Mutating an antibody against an Arcobacter acyltransferase

The target is acyl-[acyl-carrier-protein]--UDP-N-acetylglucosamine O-acyltransferase from Arcobacter sp.: MGYVHLGHDVIIGNHCILANAATLAGHVELGDYVVVGGMTPIHQFIHIGDYAMIGGASALAQDVPPFCMAEGNRANLRGLNLTGLRRHLEREDINALKSAYRDLFESGQPLKETASRLLEETKNHYVNDLCDFVLKTKRGIPFERKNNDK

The starting antibody Fv, numbered sequentially along each chain, is: VH: QVQLVQSGAEVKKPGASVKVSCRASGYNVRNYVMSWVRQAPGQGLEWMGWIAAFFILTDYSQKLQGRVTMTTDTSTNTVYMELRTLQSDDTAVYYCARLEQWFDASLDDDDRDVWGQGTTVTVSS VL: DVVMTQSPLSLPVTLGQPASISCRSSQSLLSEFGINFLNWFQQGPGQSPRRLIYKASKRDSGVPDRFSGSGSGTDFTLKISRVEAEDVGVYYCMQDLETRLTFGGGTKVEIK

Modelled complex:
């Protein structure tokens, strides 16, 4: 790719795609199969999980969980990386991830309480990976909360 | 209904450029990787490159690097392929295609390949 | 880039008889998830290509069950159990393990 800037102590997993002018500040960590769109600055200490995808002309100040898509100048989650999931996972696993995504990010319930509950309730390895990421986040996760009774 | 409709046939002289358009309906080209594939007379399929508008990202075959540019116009849901400095061996049918990639930005369940009807480009003196 | 090699280049076949097309890749197409990223395309005369098989062995919707794909790693096969007149055309394998897609050279199936 064209100009990509990597800050100090950056960790990049396997099979990542970094588009032109992607800029990773210090201590950024990318999992495997991450795509960072062009002209996208990523703040220091951000963690981006496996198969996460970041749109071009975004600005990322919070963590992006595995299997998720994010975009925007104040980047927010858009949903799951369905195409990547379909290529590698079976329908049962994808359905479990869809249900977990809905519970975590679309239900209006407290994020970390929901992640803890899902870890206790599910045997699905991918849901566990997602929930573990949520519980370990230090920079938070950028999702638009449902405006239910708060 | 998903479909790709390409611009009409072109006849060019060596050294000229050609720009082929590909208009999508039934889906948003911003959310899928769009490939161009060409086929010289009597020959096989040759992948030329793809454009992934969601990521502001392109990649081209090594053979065509430096001569090809792929762009999108999201307001018209159209993808373009421009090939410069044409030579006689660029005579081919040019296809646009939606070919699944692991990094498609779609939120849909649609994994079908979709091909345009092809655009014949003839390069002759 | 991954090189895809097909054989035979030309395959004349009698109607109702089986046909078998081979594809070999220069590197393994088996992902770390145990999935082979090998596709088969069909192109009828004067037509655009269409995908028949993905992930080496899965048929696309609307593809007759006389078409089957098999193989793993570097060696793959497309079989047509009973060739019909509509099956004439050129068949291509294509790998999508790598982001730069590559096609095999094609196998022309024709009725003799």
């Amino acid at each position: 790719m064209g100009y990509v800037h990597l800050g100090h102590d950056v960790i990049i997993g396997n099979h990542c795609i970094l588009a032109n002018a992607a800029t990773l500040a210090g201590h950024v960590e990318l999992g495997d199969y991450v795509v960072v769109g062009g002209m996208t600055p990523i703040h220091q200490f951000i963690h981006i999980g496996d198969y996460a995808m970041i749109g071009g002309a975004s600005a990322l100040a919070q963590d992006v969980p595995p299997f998720c898509m994010a975009e925007g100048n104040r980047a927010n989650l858009r949903g799951l990386n369905l195409t990547g999931l379909r290529r590698h996972l079976e329908r049962e696993d994808i359905n479990a991830l869809k249900s977990a995504y809905r519970d975590l990010f679309e239900s209006g319930q407290p994020l970390k309480e929901t992640a803890s509950r899902l870890l206790e309730e599910t045997k699905n390895h991918y849901v566990n990976d997602l929930c573990d990421f949520v519980l370990k986040t230090k920079r938070g996760i950028p999702f638009e909360r449902k405006n239910n009774d708060k | 209904q998903v479909q790709l409709v390409q611009s009409g046939a072109e006849v060019k002289k060596p050294g000229a450029s050609v720009k082929v358009s590909c208009r999508a309906s039934g889906y948003n080209v911003r959310n899928y990787v769009m490939s161009w594939v060409r086929q010289a007379p009597g020959q096989g399929l040759e992948w030329m490159g793809w454009i992934a508008a969601f990521f502001i990202l392109t990649d081209y075959s090594q053979k065509l690097q430096g001569r090809v540019t792929m762009t999108t116009d999201t307001s018209t849901n159209t993808v373009y392929m421009e090939l410069r400095t044409l030579q006689s061996d660029d005579t081919a049918v040019y296809y646009c295609a939606r070919l699944e990639q692991w990094f498609d930005a779609s939120l849909d369940d649609d994994d079908r390949d979709v091909w345009g009807q092809g655009t014949t480009v003839t390069v002759s003196s | 880039d991954v090189v895809m090699t097909q054989s035979p280049l030309s395959l004349p076949v009698t109607l109702g008889q089986p046909a078998s097309i081979s594809c070999r890749s220069s590197q393994s197409l088996l992902s770390e998830f145990g999935i082979n990223f090998l596709n088969w395309f069909q192109q009828g005369p004067g037509q655009s290509p269409r995908r028949l098989i993905y992930k080496a062995s899965k048929r696309d919707s609307g593809v007759p069950d006389r078409f089957s794909g098999s193989g793993s790693g570097t060696d793959f096969t497309l079989k047509i159990s009973r060739v019909e007149a509509e099956d004439v055309g050129v068949y291509y394998c294509m790998q999508d393990l790598e982001t730069r897609l590559t096609f095999g050279g094609g196998t022309k199936v024709e009725i003799k």

All structures here are computed, so every effect on binding is a prediction rather than a measurement.

We begin with valine in place of heavy Phe55, a CDR-H2 residue that lies against target Val35, Gly37, Met53 and Ile54 and forms a backbone hydrogen bond with Gly38. In the model, the change seems to help. Valine keeps all of these but Ile54, and neighboring heavy Phe54 now reaches target Met53. A compact hydrophobic side chain may suffice here while leaving its neighbor more room. This design becomes the parent, the best so far and the basis for further mutations.

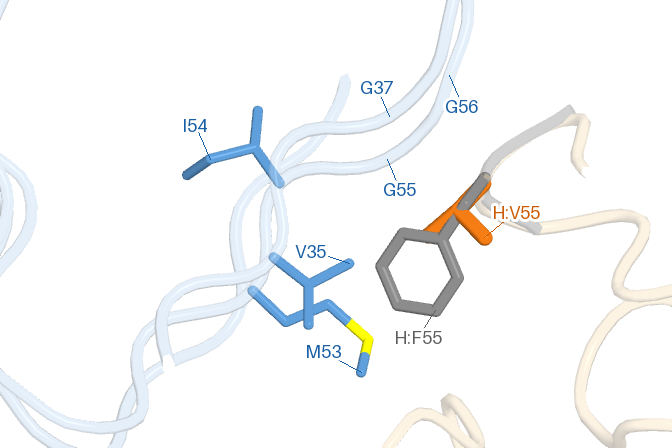
Valine (orange) in place of heavy Phe55 (gray), with target residues in blue, including Val35, Gly37 and Met53. Throughout, dashed lines are the polar contacts of just the one model drawn; some don't hold up in repeat predictions, and the text doesn't count them.

Next comes methionine in place of heavy Phe103, which touches target Ile17 from CDR-H3. Carrying it, the binder is predicted to bind like the parent. Methionine rests on target Val35 instead, so either hydrophobic side chain apparently serves. The parent stays.

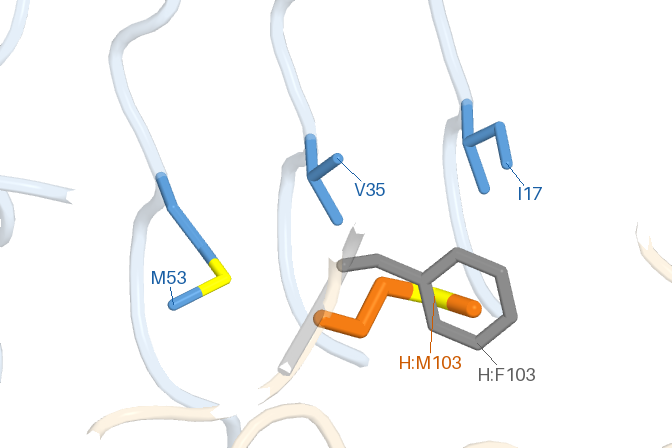
Methionine in place of heavy Phe103, near target Ile17, Val35 and Met53.

The third step puts tyrosine in place of heavy Ala105, which sits against target Met69. Predicted binding gets much worse. Tyrosine keeps Met69 and adds target Arg78, but heavy Leu107 loses Met69 and heavy Ile56 loses target Met39. The ring probably crowds a space suited to a methyl group, so alanine remains.

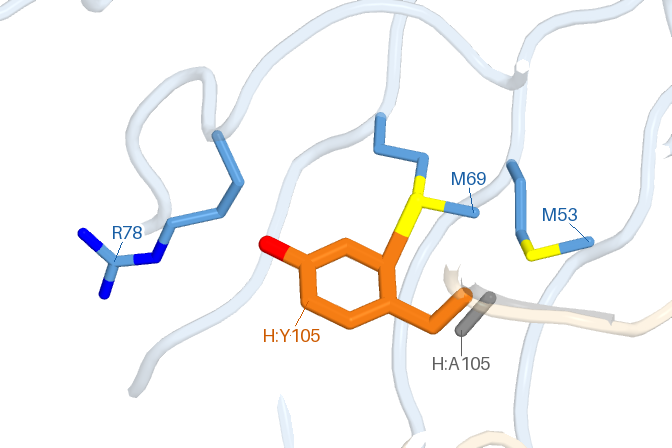
Tyrosine in place of heavy Ala105, near target Met53, Met69 and Arg78.

Three heavy mutations now come together: methionine in place of Phe103, asparagine in place of Ser106 and tryptophan in place of Asp109. Phe103 touches target Ile17, Ser106 grazes the area around target Met69 and Thr83, and Asp109 forms salt bridges with target Arg86 and Lys98. With these, the modeled binder appears to bind far less tightly. Neither methionine nor asparagine holds a lasting contact, and tryptophan lies against target Arg86, Arg91 and Ile94. Losing an acid beside basic residues is a plausible cause, but only the methionine has been tried alone. None is kept.

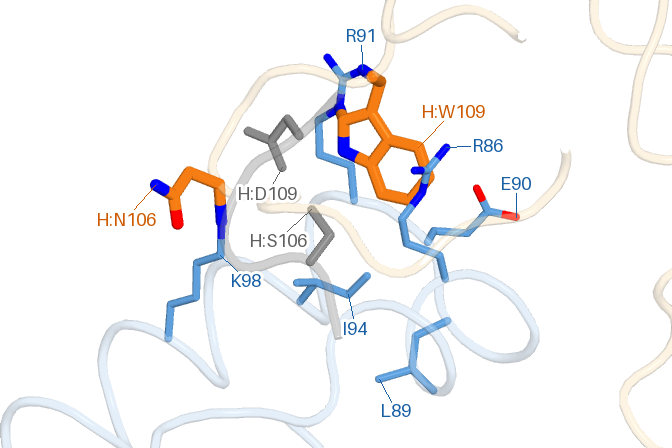
Tryptophan in place of heavy Asp109 and asparagine in place of heavy Ser106, with target Arg86, Arg91, Ile94 and Lys98 and the old binder overlaid on the new pose.

Another heavy trio puts alanine in place of Phe54, leucine in place of Trp102 and glutamate in place of Asp111. On the target, Phe54 covers Met53, Gly55, Met69, Glu71 and Arg78 and hydrogen-bonds to the Gly56 backbone. Trp102 touches Ile17, Tyr33, Val35 and Arg87 and bonds to the Gly84 backbone, while Asp111 meets Arg86. Think of this set as a predicted downgrade. The pose shifts: alanine keeps only its backbone bond, leucine moves to target Met53, Leu82 and Thr83, and glutamate pairs with target Arg86 and Arg91. The new salt bridges may not repay the lost aromatic packing, though the effects cannot be separated. The parent stands.

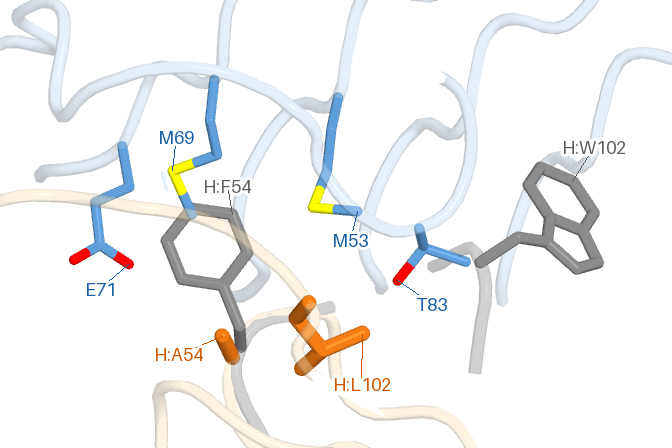
Leucine in place of heavy Trp102 and alanine in place of heavy Phe54, with target Met53, Met69, Glu71 and Thr83 and the old binder overlaid on the new pose.

The following step combines asparagine in place of heavy Phe54, serine in place of heavy Asp104 and methionine in place of light Phe37. Phe54 covers the patch just described, Asp104 touches target Thr83, and Phe37 rests on target Arg87 and His88. The combination seems to hurt predicted binding badly and is dropped. Asparagine retains only the backbone bond, serine makes glancing contacts, and methionine loses His88. All three lose packing, so this step cannot single one out.

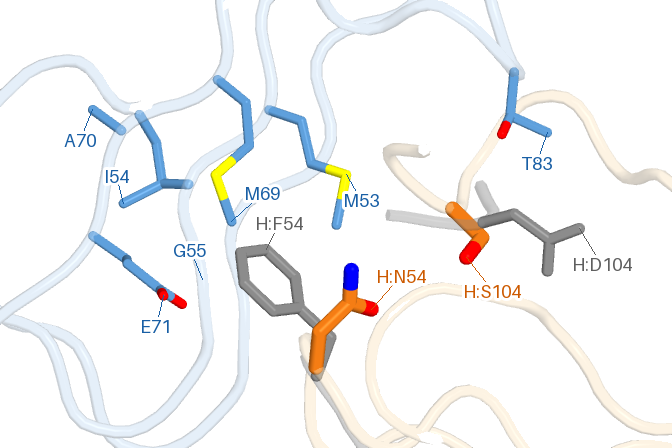
Asparagine in place of heavy Phe54 and serine in place of heavy Asp104, near target Met53, Met69, Glu71 and Thr83.

Now consider glutamine in place of heavy Glu100, which touches target Thr83 and forms a salt bridge with Arg86. The binder carrying it is expected to bind about as well as the parent. Glutamine only brushes both residues, suggesting that this salt bridge adds little, perhaps because heavy Asp109 also pairs with Arg86. Glutamate stays.

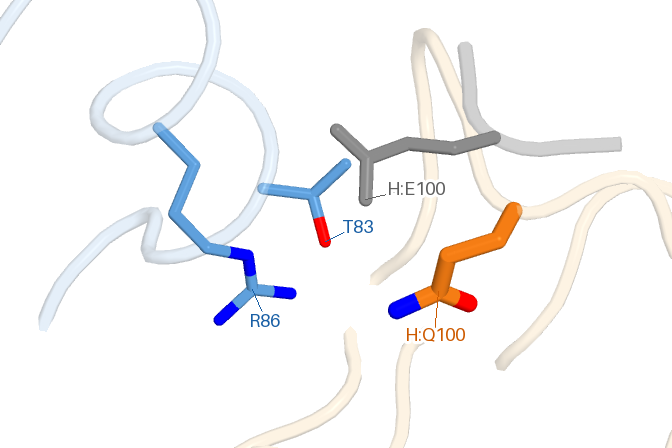
Glutamine in place of heavy Glu100, beside target Thr83 and Arg86.

We return to heavy Phe54, whose ring spans target Met53, Met69 and their neighbors, and put valine in its place. Here, computed binding gets much worse. The backbone bond to target Gly56 survives, but the packing disappears. Valine is probably too short to cover this patch, and it is discarded.

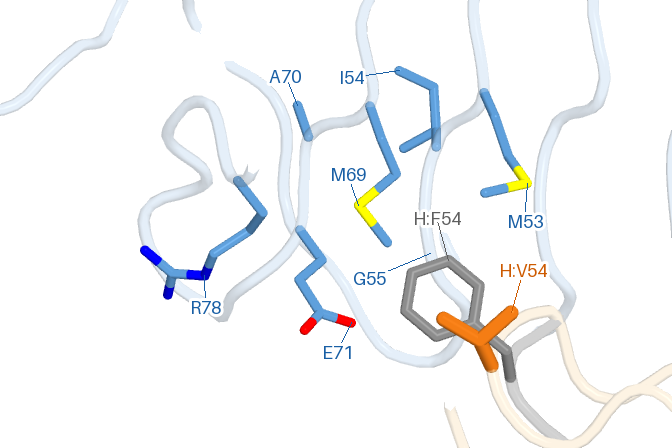
Valine in place of heavy Phe54, near target Met53, Gly55, Met69 and Glu71.

In CDR-L3, we try tyrosine in place of light Leu97, whose backbone hydrogen-bonds to target Arg87. With tyrosine, the binder appears to bind just as tightly in the model. The residue now only skims Arg87, so the ring seems to find nothing useful and the lost bond to matter little. Leucine is retained.

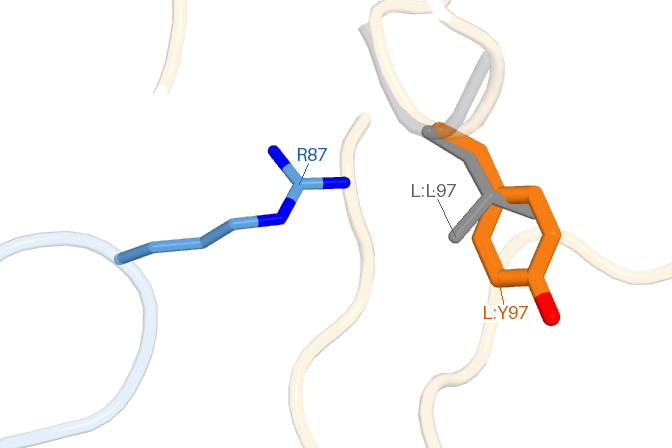
Tyrosine in place of light Leu97, beside target Arg87.

Next is isoleucine in place of heavy Phe54, the ring over target Met53, Gly55, Met69, Glu71 and Arg78. Count this as a large downgrade to predicted binding. Isoleucine keeps the backbone bond but packs only against Met69. Hydrophobicity alone seems insufficient without the breadth of a flat ring, and the parent is unchanged.

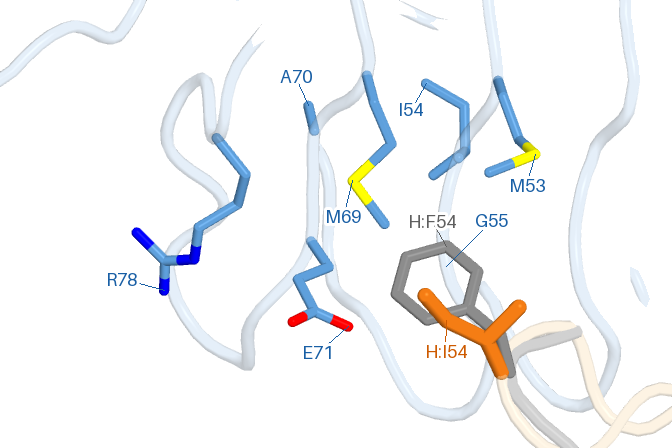
Isoleucine in place of heavy Phe54, near target Met53, Met69, Glu71 and Arg78.

We then put glutamate in place of heavy Asp104, which touches target Thr83. The change seems to do nothing to computed binding. Glutamate touches the same threonine, so its extra length apparently buys nothing, and it is not adopted.

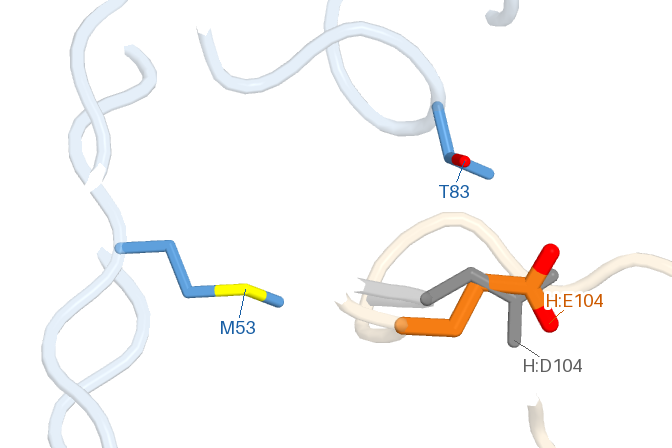
Glutamate in place of heavy Asp104, near target Met53 and Thr83.

Asparagine in place of heavy Phe54, the ring on the target's Met53 and Met69 patch, is now tested alone. Carrying it, the binder is predicted to bind far worse than the parent. Again only the backbone bond remains, presumably because a small polar group cannot replace the ring's packing. This mutation could by itself account for the loss in the earlier trio that contains it. Phenylalanine stays.

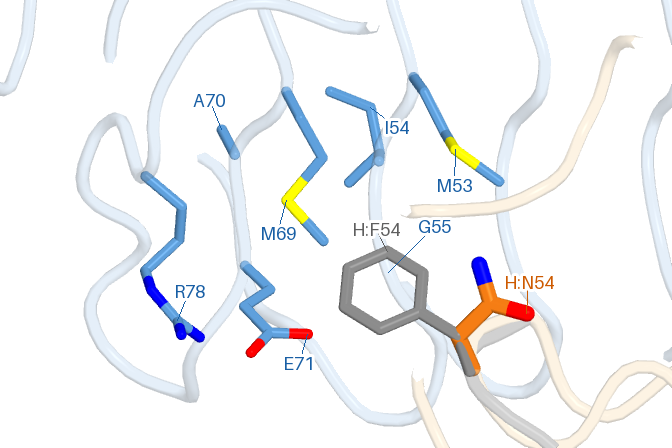
Asparagine in place of heavy Phe54, near target Met53, Gly55, Met69 and Glu71.

In CDR-L1 comes lysine in place of light Phe33, which lies against target Tyr33 and His88. Binding to the target gets better in the prediction. Lysine keeps His88, loses Tyr33 and adds no salt bridge, so the contacts do not explain the gain. This design is the new parent.

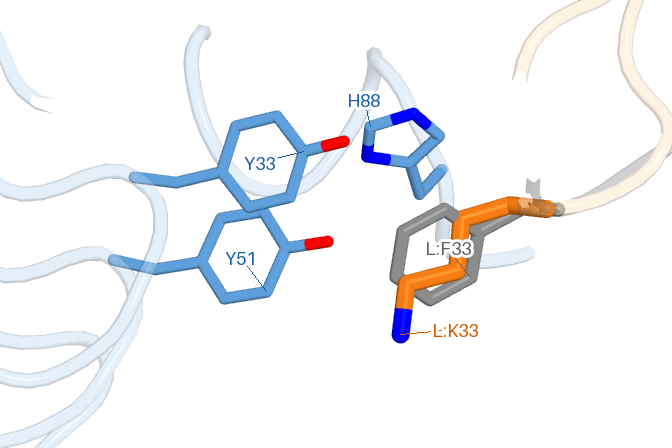
Lysine in place of light Phe33, near target Tyr33, Tyr51 and His88.

The next step puts glutamate in place of light Lys55, which packs against target Arg87 and hydrogen-bonds to the backbone of Arg86 and Arg87. With this mutation, the modeled binder appears to hold the target far less tightly. Glutamate scarcely reaches Arg86, and heavy Trp102 loses its bond to target Gly84. An acid might look attractive near arginines, but lysine's partners are backbone carbonyls, which need a hydrogen-bond donor. That mismatch probably explains the result, and lysine is kept.

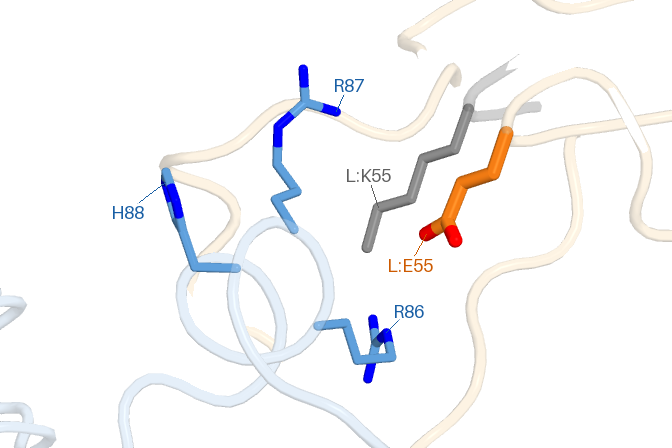
Glutamate in place of light Lys55, near target Arg86, Arg87 and His88.

Three heavy mutations follow: proline in place of Ala53, serine in place of Asp104 and valine in place of Leu107. Ala53 has no persistent contact, Asp104 touches target Thr83, and Leu107 touches target Met69 and Gly79. Think of the set as an upgrade to predicted binding. Proline stays off the target and valine only grazes it, while Ser104 and heavy Trp102 both gain backbone hydrogen bonds with Thr83. CDR-H3 may sit better against that helix, or proline may stiffen CDR-H2, but no mutation is isolated. All three pass into the new parent.

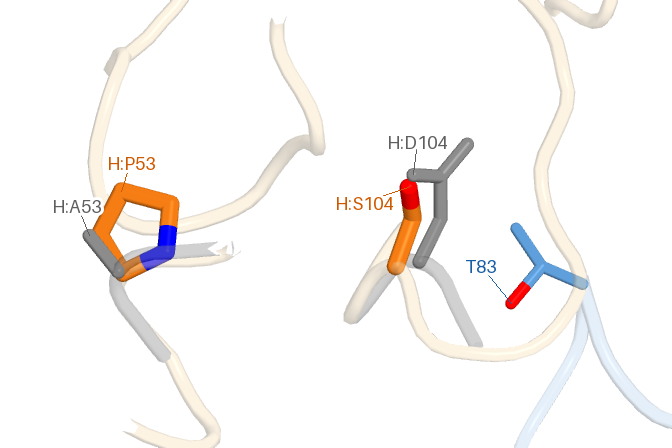
Serine in place of heavy Asp104 and proline in place of heavy Ala53, with target Thr83.

We now try valine in place of heavy Ala105, which still touches target Met69. The change seems to hurt in the model. Valine keeps Met69, but heavy Trp102 loses its bond to target Thr83 and heavy Ser104 its packing there. As with tyrosine, added bulk probably disturbs the loop, so alanine stays.

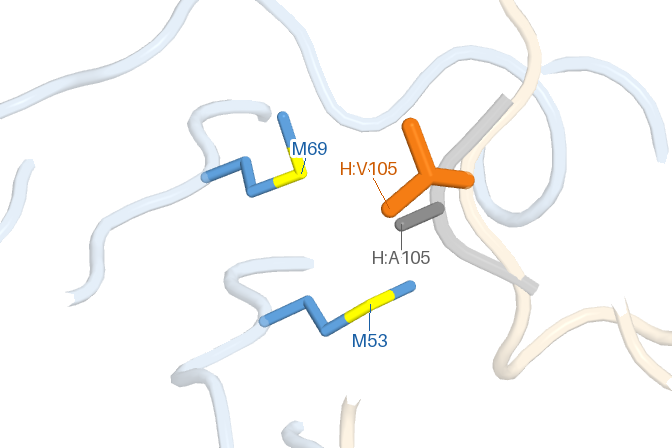
Valine in place of heavy Ala105, near target Met53 and Met69.

Another step puts glycine in place of light Asp96, whose backbone hydrogen-bonds to target Arg87. The resulting binder is expected to bind worse than the parent. That bond persists, but heavy Val55 loses target Val35, heavy Trp102 loses target Ile17, and heavy Glu100 switches from target Arg86 to Arg87. Removing a charge near Arg87, or loosening the loop, may unsettle the wider interface. Aspartate remains.

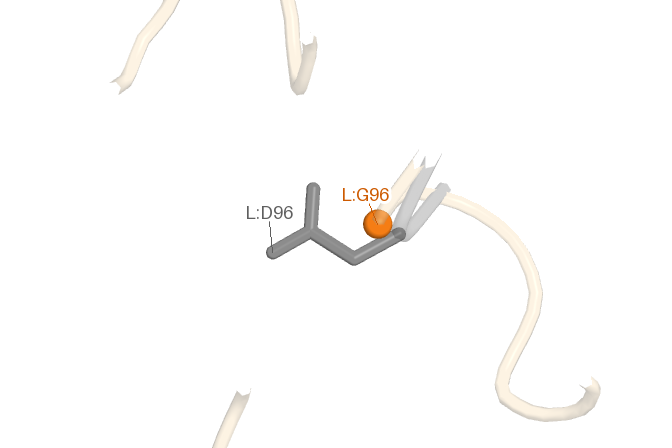
Glycine in place of light Asp96, with no target residue close enough to show.

The best design carries heavy Pro53, Val55, Ser104 and Val107 with light Lys33. It has a confidently modeled interface and is predicted to bind far better than the start: VH: QVQLVQSGAEVKKPGASVKVSCRASGYNVRNYVMSWVRQAPGQGLEWMGWIAPFVILTDYSQKLQGRVTMTTDTSTNTVYMELRTLQSDDTAVYYCARLEQWFSASVDDDDRDVWGQGTTVTVSS VL: DVVMTQSPLSLPVTLGQPASISCRSSQSLLSEKGINFLNWFQQGPGQSPRRLIYKASKRDSGVPDRFSGSGSGTDFTLKISRVEAEDVGVYYCMQDLETRLTFGGGTKVEIK

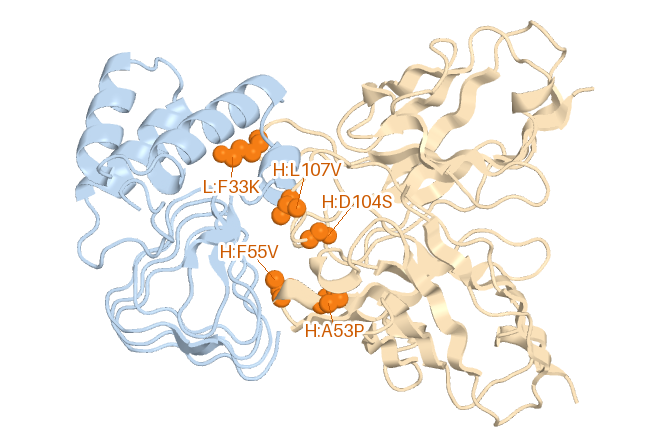
The final complex, with the target pale blue, the binder pale orange and the side chains that differ from the start as orange spheres.

On the target's Met53, Gly55 and Met69 patch, the predictions favor a broad aromatic ring at heavy 54, flanked by a compact valine at heavy 55, with both backbones bonded to target glycines. Heavy 105 should stay small, while heavy 103 accepts phenylalanine or methionine.

Along the target helix from Thr83 to His88, they favor a donor such as lysine at light 55, aspartate at light 96 and lysine over phenylalanine at light 33. Heavy Trp102, Ser104 and Asp109 and light Phe37 also contact this region or nearby target Lys98, though their support comes only from combined mutations. The charge at heavy 100 appears dispensable. The changes to avoid are a smaller, nonaromatic residue at heavy 54, bulk at heavy 105, an acid at light 55 and glycine at light 96.